Interviewer: What is the target, and where does the binder sit?

Designer: It is a DUF1566 domain-containing protein from an unclassified Herbaspirillum. The binder, a nanobody, covers a site made of helix, loops and a few strand residues. Every structure and outcome here is computed, and none is measured.

Interviewer: The target sequence is: MILLDKMPVAIGHGERYAGLILGTGEHRSHHVILLPGEASRVSWQAAHQWSLERGGDLPTRRELALLLANRRECFQEGCYWSGEKFSIDSLYAWNQFFCTGTQYNDHVSNSMMARAIRRVAVDE

The starting nanobody is: QVQLQESGGGLVQPGGSLRLSCAASGFTISDVSMSWVRQAPGEGREWVSEISWIGGRKYYADSVKGRFTIARDNVKNTLYLLMDSLKSDDTAVYYCARWARDEYGGDYVDYWGQGTQVTVSS

Predicted starting complex, target first:
Amino acid sequence: MILLDKMPVAIGHGERYAGLILGTGEHRSHHVILLPGEASRVSWQAAHQWSLERGGDLPTRRELALLLANRRECFQEGCYWSGEKFSIDSLYAWNQFFCTGTQYNDHVSNSMMARAIRRVAVDE
Amino acid sequence: QVQLQESGGGLVQPGGSLRLSCAASGFTISDVSMSWVRQAPGEGREWVSEISWIGGRKYYADSVKGRFTIARDNVKNTLYLLMDSLKSDDTAVYYCARWARDEYGGDYVDYWGQGTQVTVSS
């Protein structure tokens, strides 16, 4: 287990601390921890299932932006699925191109990469 | 309380047809996205089809495209999977699933049905 200096968040072997997502009143602030492993050439549903099998979840768009800022070295240049379906059409889901940081929504059947994260709530 | 009850599975010969039903209670199926997911023995889950709450747009996995049709009846609050030209590879337990938004803004399945067995053999 690798502990970051002065951080209350414990991280396990192969995990990487990615930073804090600040709450918005509707969502609590939380630490984001990048889990080891990567899925390649997966549909959105396959990516979602894969992330659960890793004991985590797909990152939200905000978490992908945080990962780009703090853990870019852990990603290939290419598109990575987020855990967010498009609010207007749930057959589309958000992703992030790690070359530029641009976020797109694409049909869930497209093949992209995925990585999983876990969250530790900050509170009270 | 939310419940999903699948039915309509059974034994069928290759080339045959079945209609699966998923009766929903405790919520309105047109308010959410719903999926059919299948799992063969010893295999991972395969996401077969999905219907979007907005506009009723439909998704099909390549393995079933052109053979399966997802539909919903908002009056009966029931999701359907019409399966034609069935093959032995379609043998699995079929589940309906309801999508929801989690507290972090991501999507996940919050309720699963109990499953209905489909067996395709000669």

Numbering runs sequentially along each chain, without an antibody scheme. Each step alters the working design, the best nanobody so far. What does Y104->N/G105->Y do in CDR3?

Designer: Y104 rests against target H30 and R119, while G105 grazes target H27, T60 and E84. The pair is predicted to destabilize the complex greatly. No reliable pose emerges, so new contacts are unknown and neither substitution can be singled out.

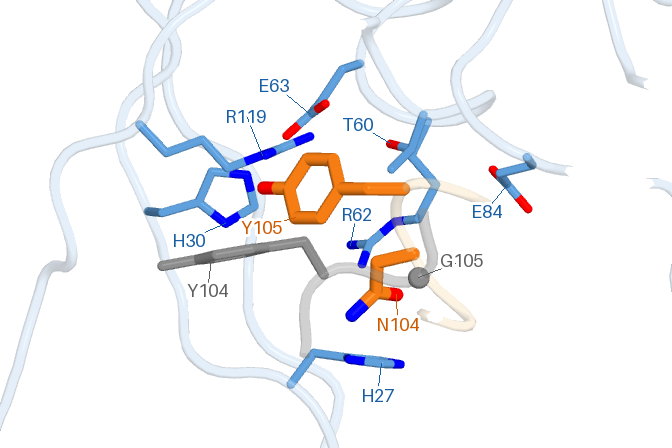
Y104->N/G105->Y overlaid on the earlier pose near target H27, H30 and R119, with old side chains gray, new ones orange and target residues blue. Throughout, dashed lines are the polar contacts of just the one model drawn; some don't hold up in repeat predictions, and the text doesn't count them.

Interviewer: And Y104->L alone, at that contact with target H30 and R119?

Designer: It is predicted to bind far more weakly, and its placement is uncertain. Leucine is hydrophobic, but histidine and arginine may prefer a flat ring against them.

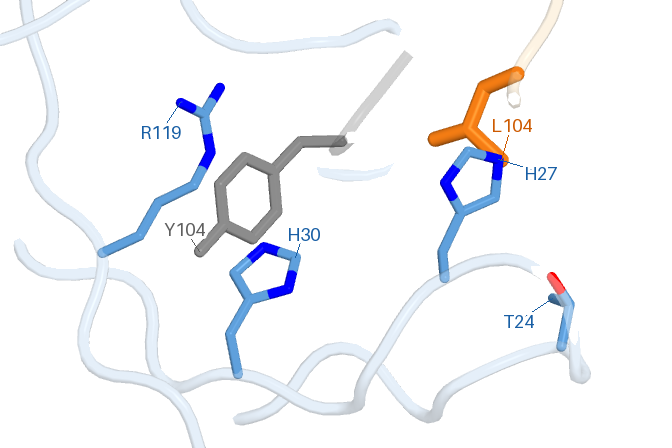
Y104->L overlaid on the earlier pose, beside target H30 and R119.

Interviewer: What about S52->H/I54->W in CDR2?

Designer: S52 hydrogen-bonds to target S90, and I54 leans on target I88. The modelled interaction gets much weaker, with no dependable pose. Two larger side chains might crowd this target loop.

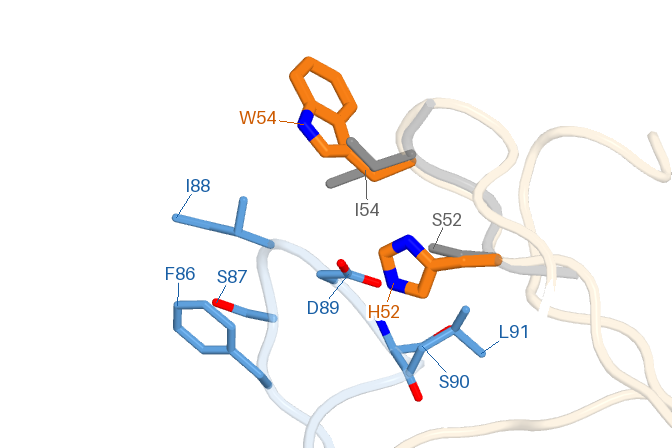
S52->H/I54->W superimposed on the earlier pose, by target I88 and S90.

Interviewer: Back in CDR3, how does G106->N fare?

Designer: G106 lightly touches target T60, G83 and E84. In this working design, asparagine is expected to hurt badly. The variant cannot be placed reliably, and the old contacts don't explain why.

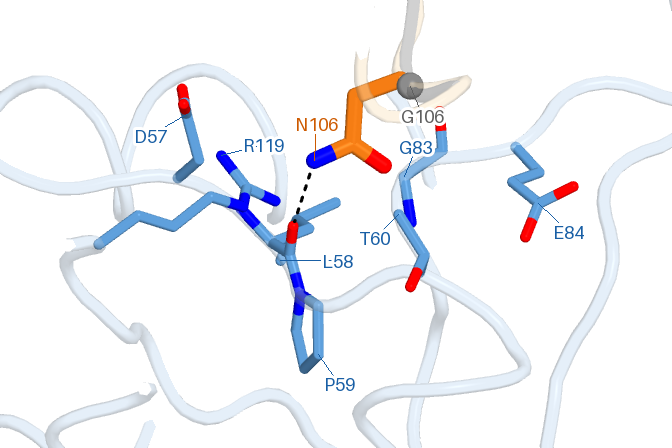
G106->N among target D57, T60, G83 and E84.

Interviewer: What happens with W99->E/D107->Y, also in CDR3?

Designer: W99 lies against target W44, H48 and K85. D107 makes backbone-mediated hydrogen bonds with target H48, G83 and K85. Replacing both is predicted to destabilize the complex severely. The new geometry is unclear, but lost aromatic packing or disturbed hydrogen bonding could be responsible.

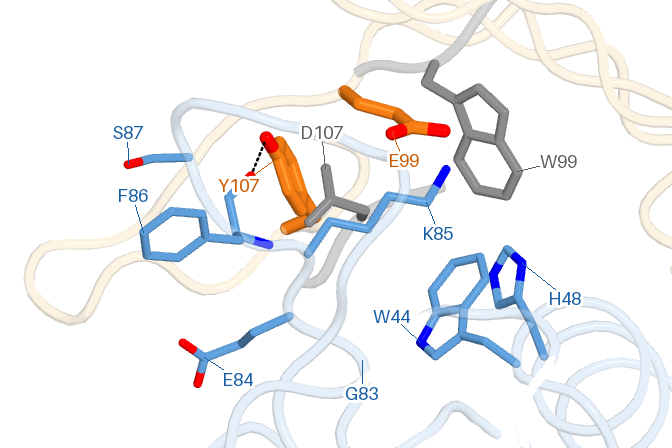
W99->E/D107->Y with target W44, H48, G83 and K85.

Interviewer: And W99->H/G106->S?

Designer: This changes the same tryptophan, plus the glycine near target T60. Predicted binding is far weaker, without a trustworthy pose. Histidine may be too small to replace tryptophan's broad ring, though the serine could also contribute.

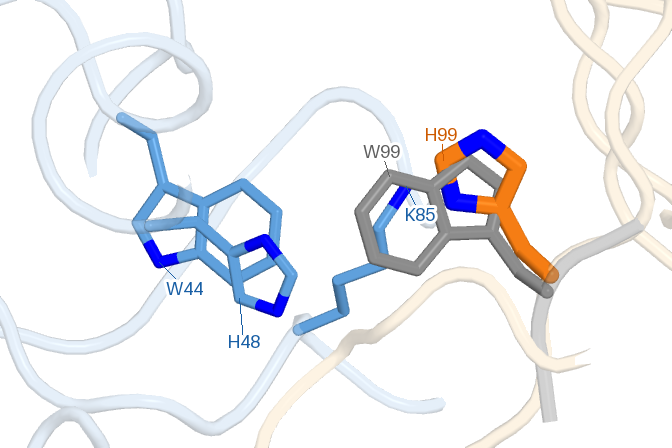
W99->H overlaid on the earlier pose, near target W44, H48 and K85.

Interviewer: How about S52->Y/R101->Q?

Designer: S52 has its hydrogen bond to target S90, and R101 in CDR3 just brushes target K85. Together the substitutions are expected to hurt a great deal. The pose is unresolved; possibly tyrosine is too bulky for the serine's place.

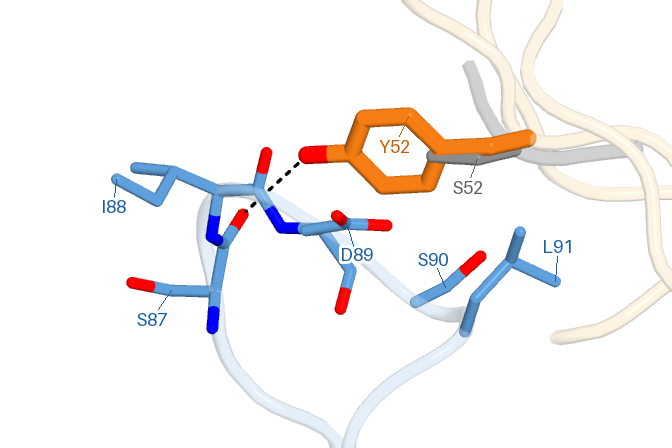
S52->Y beside target D89, S90 and L91.

Interviewer: What does R57->Y/E103->N do?

Designer: R57 in CDR2 forms a salt bridge with target D89 and contacts target L91. E103 in CDR3 has a backbone hydrogen bond to target H27. The modelled interaction becomes far weaker, leaving no clear arrangement. Losing the charge pair is a plausible cause, but this step doesn't isolate it.

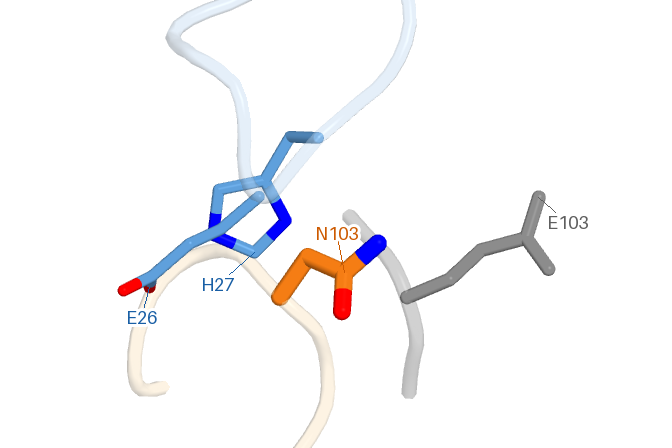
E103->N superimposed on the earlier pose, near target E26 and H27.

Interviewer: And G106->L, at the glycine skimming target T60, G83 and E84?

Designer: That variant is predicted to bind much more weakly, with no credible pose. A branched hydrocarbon may suit these largely polar surroundings poorly. The starting nanobody remains the working design.

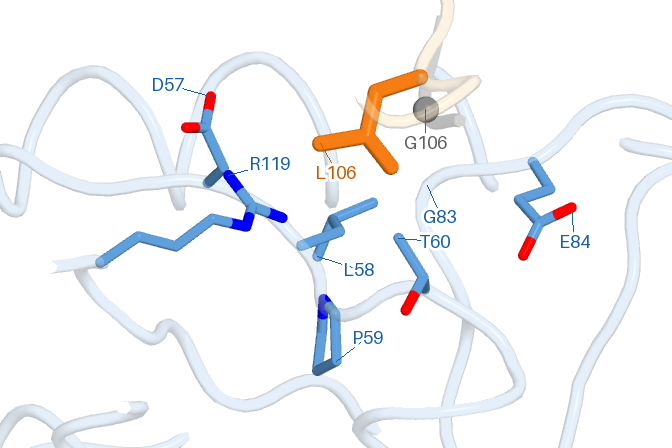
G106->L among target D57, T60, G83 and E84.

Interviewer: Over in CDR1, what about S33->D?

Designer: S33 hydrogen-bonds to target S90. Aspartate is predicted to stabilize the complex, and it enters the working design. It keeps that bond and adds a salt bridge to target K85. The charge pair probably outweighs what is lost elsewhere: binder E50's packing against target L91, and binder D107's backbone bond to target H48.

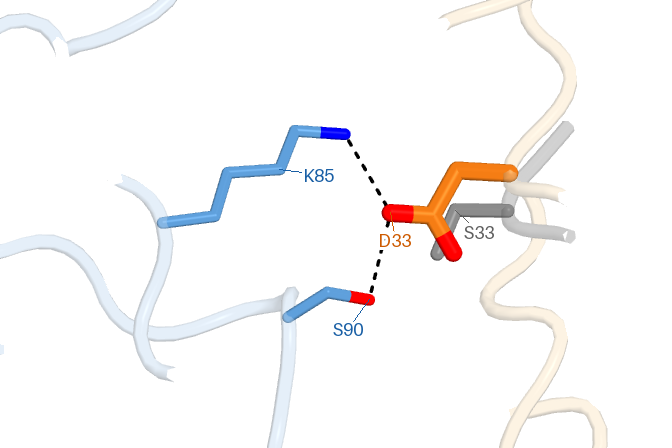
S33->D with target K85 and S90.

Interviewer: How does R101->Y/G105->H fare?

Designer: Both old residues make only glancing contact, R101 with target K85 and G105 with target H27, T60 and E84. The pair is expected to hurt severely, and no reliable pose results. Such faint contacts explain little, though the rings might alter the shape of CDR3.

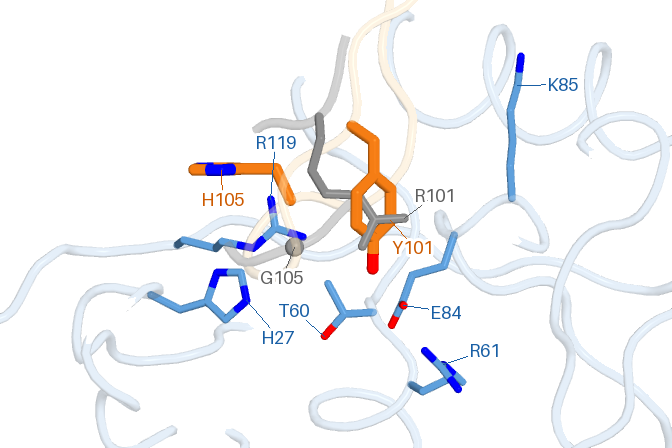
R101->Y/G105->H overlaid on the earlier pose, near target H27, T60, E84 and K85.

Interviewer: What happens with K58->T/G106->N?

Designer: K58 in CDR2 scarcely reaches target L91, and G106 still grazes target T60, G83 and E84. This variant is predicted to bind more tightly, so both substitutions are carried forward. T58 stays marginal, while N106 hydrogen-bonds to target D57 and the backbone of L58, and nestles against target T60 and G83. Packing against target D89 passes from binder R57 to I54.

Interviewer: Why does that differ from G106->N alone?

Designer: The new hydrogen bonds probably help, but the asparagine now has binder D33 and T58 for company. Its value seems to depend on one or both, and the contacts don't say which.

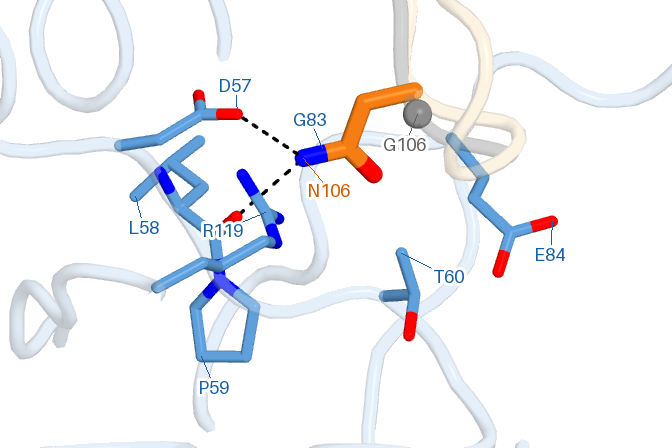
G106->N with target D57, L58, T60 and G83.

Interviewer: What about G105->L/N106->D?

Designer: G105 brushes target H27 and E84, and N106 makes those bonds to target D57 and L58. The change is predicted to destabilize the complex greatly, with the pose left uncertain. Aspartate lacks asparagine's side-chain hydrogen-bond donor and could repel target D57, while leucine could strain the binder's loop.

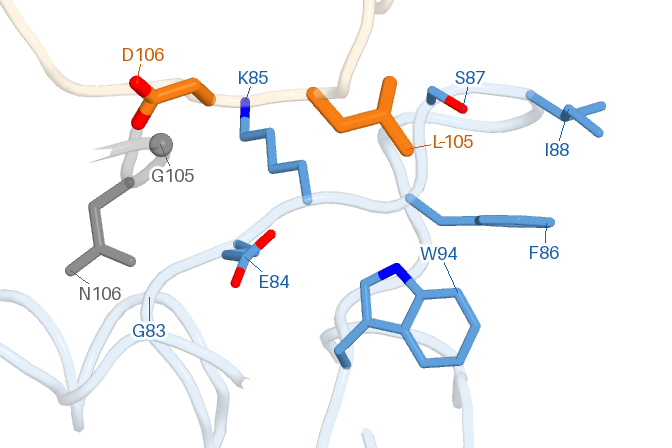
G105->L/N106->D superimposed on the earlier pose, with target G83, E84 and K85.

Interviewer: And W99->Q/D107->S?

Designer: W99 still lies against target W44, H48 and K85, and D107 bonds to the target backbone at G83 and K85. The modelled interaction gets far weaker, with no dependable placement. Every replacement of W99 so far shrinks its packing surface, a possible common cause, but each comes with another substitution.

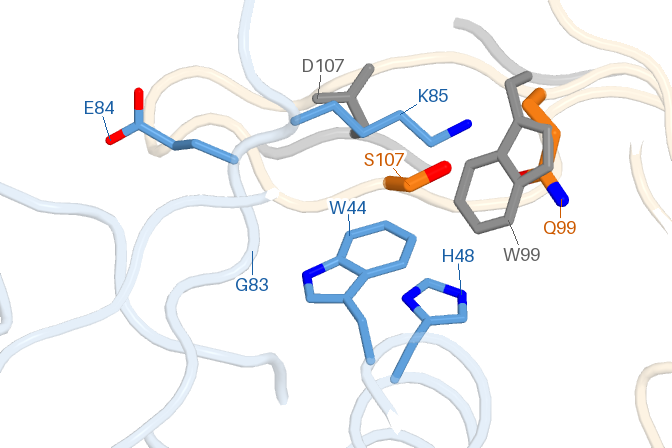
W99->Q/D107->S overlaid on the earlier pose, near target W44, H48, G83 and K85.

Interviewer: What does Y59->W/D102->N do?

Designer: Y59 in CDR2 contacts target Q45, L91, V108 and S109. D102 in CDR3 sits near target D57, another negative charge. The pair is expected to help, and both join the working design. W59 keeps those contacts except S109, and N102 only skims target D57 and R119. Relief of charge repulsion, a broader ring on the hydrophobic patch, or both may explain it.

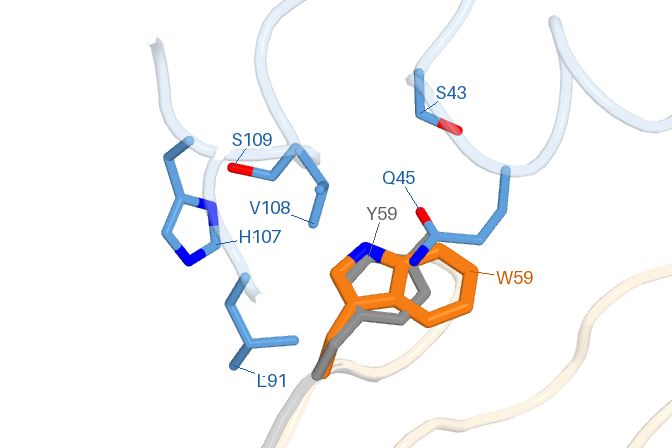
Y59->W beside target Q45, L91, V108 and S109.

Interviewer: How does Y104->F fare, where tyrosine meets target H30 and R119?

Designer: Predicted binding is essentially unchanged, so the working design keeps tyrosine. Phenylalanine rests on the same residues. Taken with the leucine result, this suggests that the ring matters and the hydroxyl is dispensable.

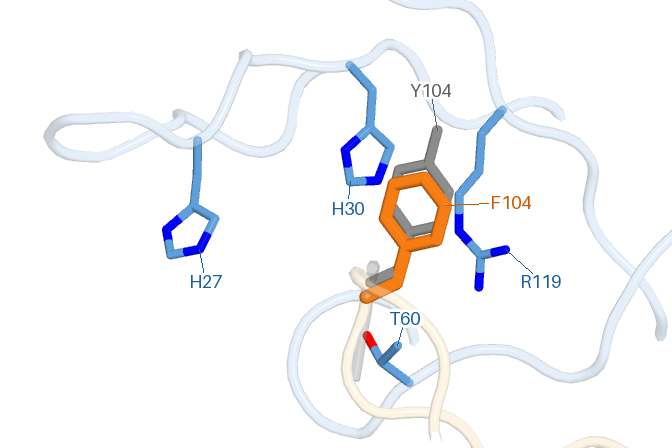
Y104->F with target H30 and R119.

Interviewer: And Y104->F/G105->Q?

Designer: Y104 has those same partners, and G105 now just grazes target E84. The variant is predicted to bind more weakly and is set aside. F104 retains the packing, and Q105 hardly touches target E84. Since phenylalanine alone is neutral, glutamine is the likely cause. The contacts don't show why; perhaps the loop needs glycine's flexibility.

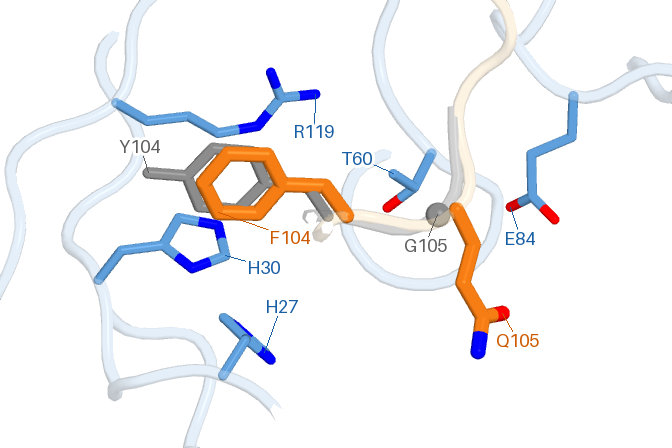
Y104->F/G105->Q near target H30, E84 and R119.

Interviewer: What happens with S52->Y/W59->K?

Designer: S52 hydrogen-bonds to target S90 and touches L91, while W59 covers target Q45, L91 and V108. The modelled interaction gets much weaker. Y52 presses against target S90 and L91 without the hydrogen bond, and K59 meets target L91 and H107. Binder R101 gains a bond to the target's K85 backbone, but binder W47 and I54 lose contact with target H48 and I88, respectively. The interface appears to shift, and either substitution could drive that.

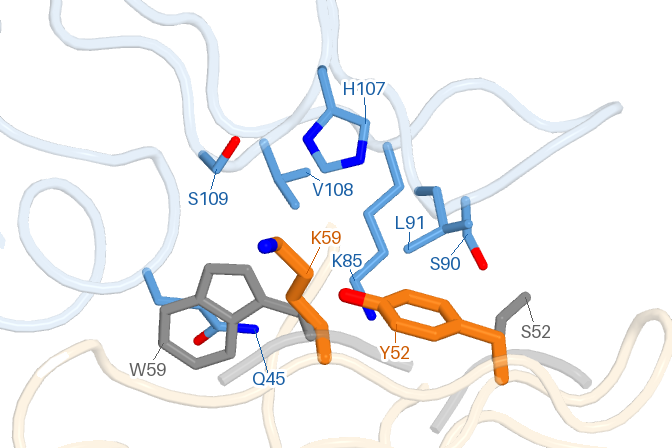
S52->Y/W59->K with target Q45, S90, L91, H107 and V108.

Interviewer: Which design comes out best overall?

Designer: The one carrying S33->D/K58->T/Y59->W/D102->N/G106->N. It is predicted to bind far more tightly than the start, with a confidently modelled interface.

Its sequence is: QVQLQESGGGLVQPGGSLRLSCAASGFTISDVDMSWVRQAPGEGREWVSEISWIGGRTWYADSVKGRFTIARDNVKNTLYLLMDSLKSDDTAVYYCARWARNEYGNDYVDYWGQGTQVTVSS

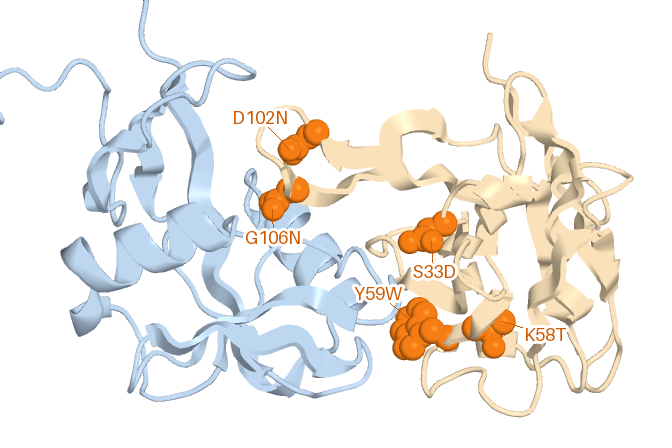
The whole final complex, with the target pale blue, the binder pale orange and side chains that differ from the start as orange spheres.

Interviewer: So what does this target want from a binder?

Designer: The predictions favor aromatic side chains at three binder positions: tryptophan at 99 against target W44, H48 and K85; tyrosine or phenylalanine at 104 against target H30 and R119; and a large ring at 59 over target L91 and V108. Only position 104 is supported by single substitutions.

They also favor matched charges. Binder D33 and E50 pair with target K85, and binder R57 with target D89. Near target D57, the preferred design has neutral asparagines at 102 and 106, although the benefit of N106 depends on the rest of the sequence. Small, polar S52 bonds to target S90, binder D107 holds the target backbone at G83 and K85, and framework R45 and W47 rest on the target helix around Q49.

The predictions argue against acidic side chains near target D57 and against leucine at binder 104 or 106. On evidence from paired substitutions, they also disfavor bulky rings at binder 52 and replacing the glycine at 105.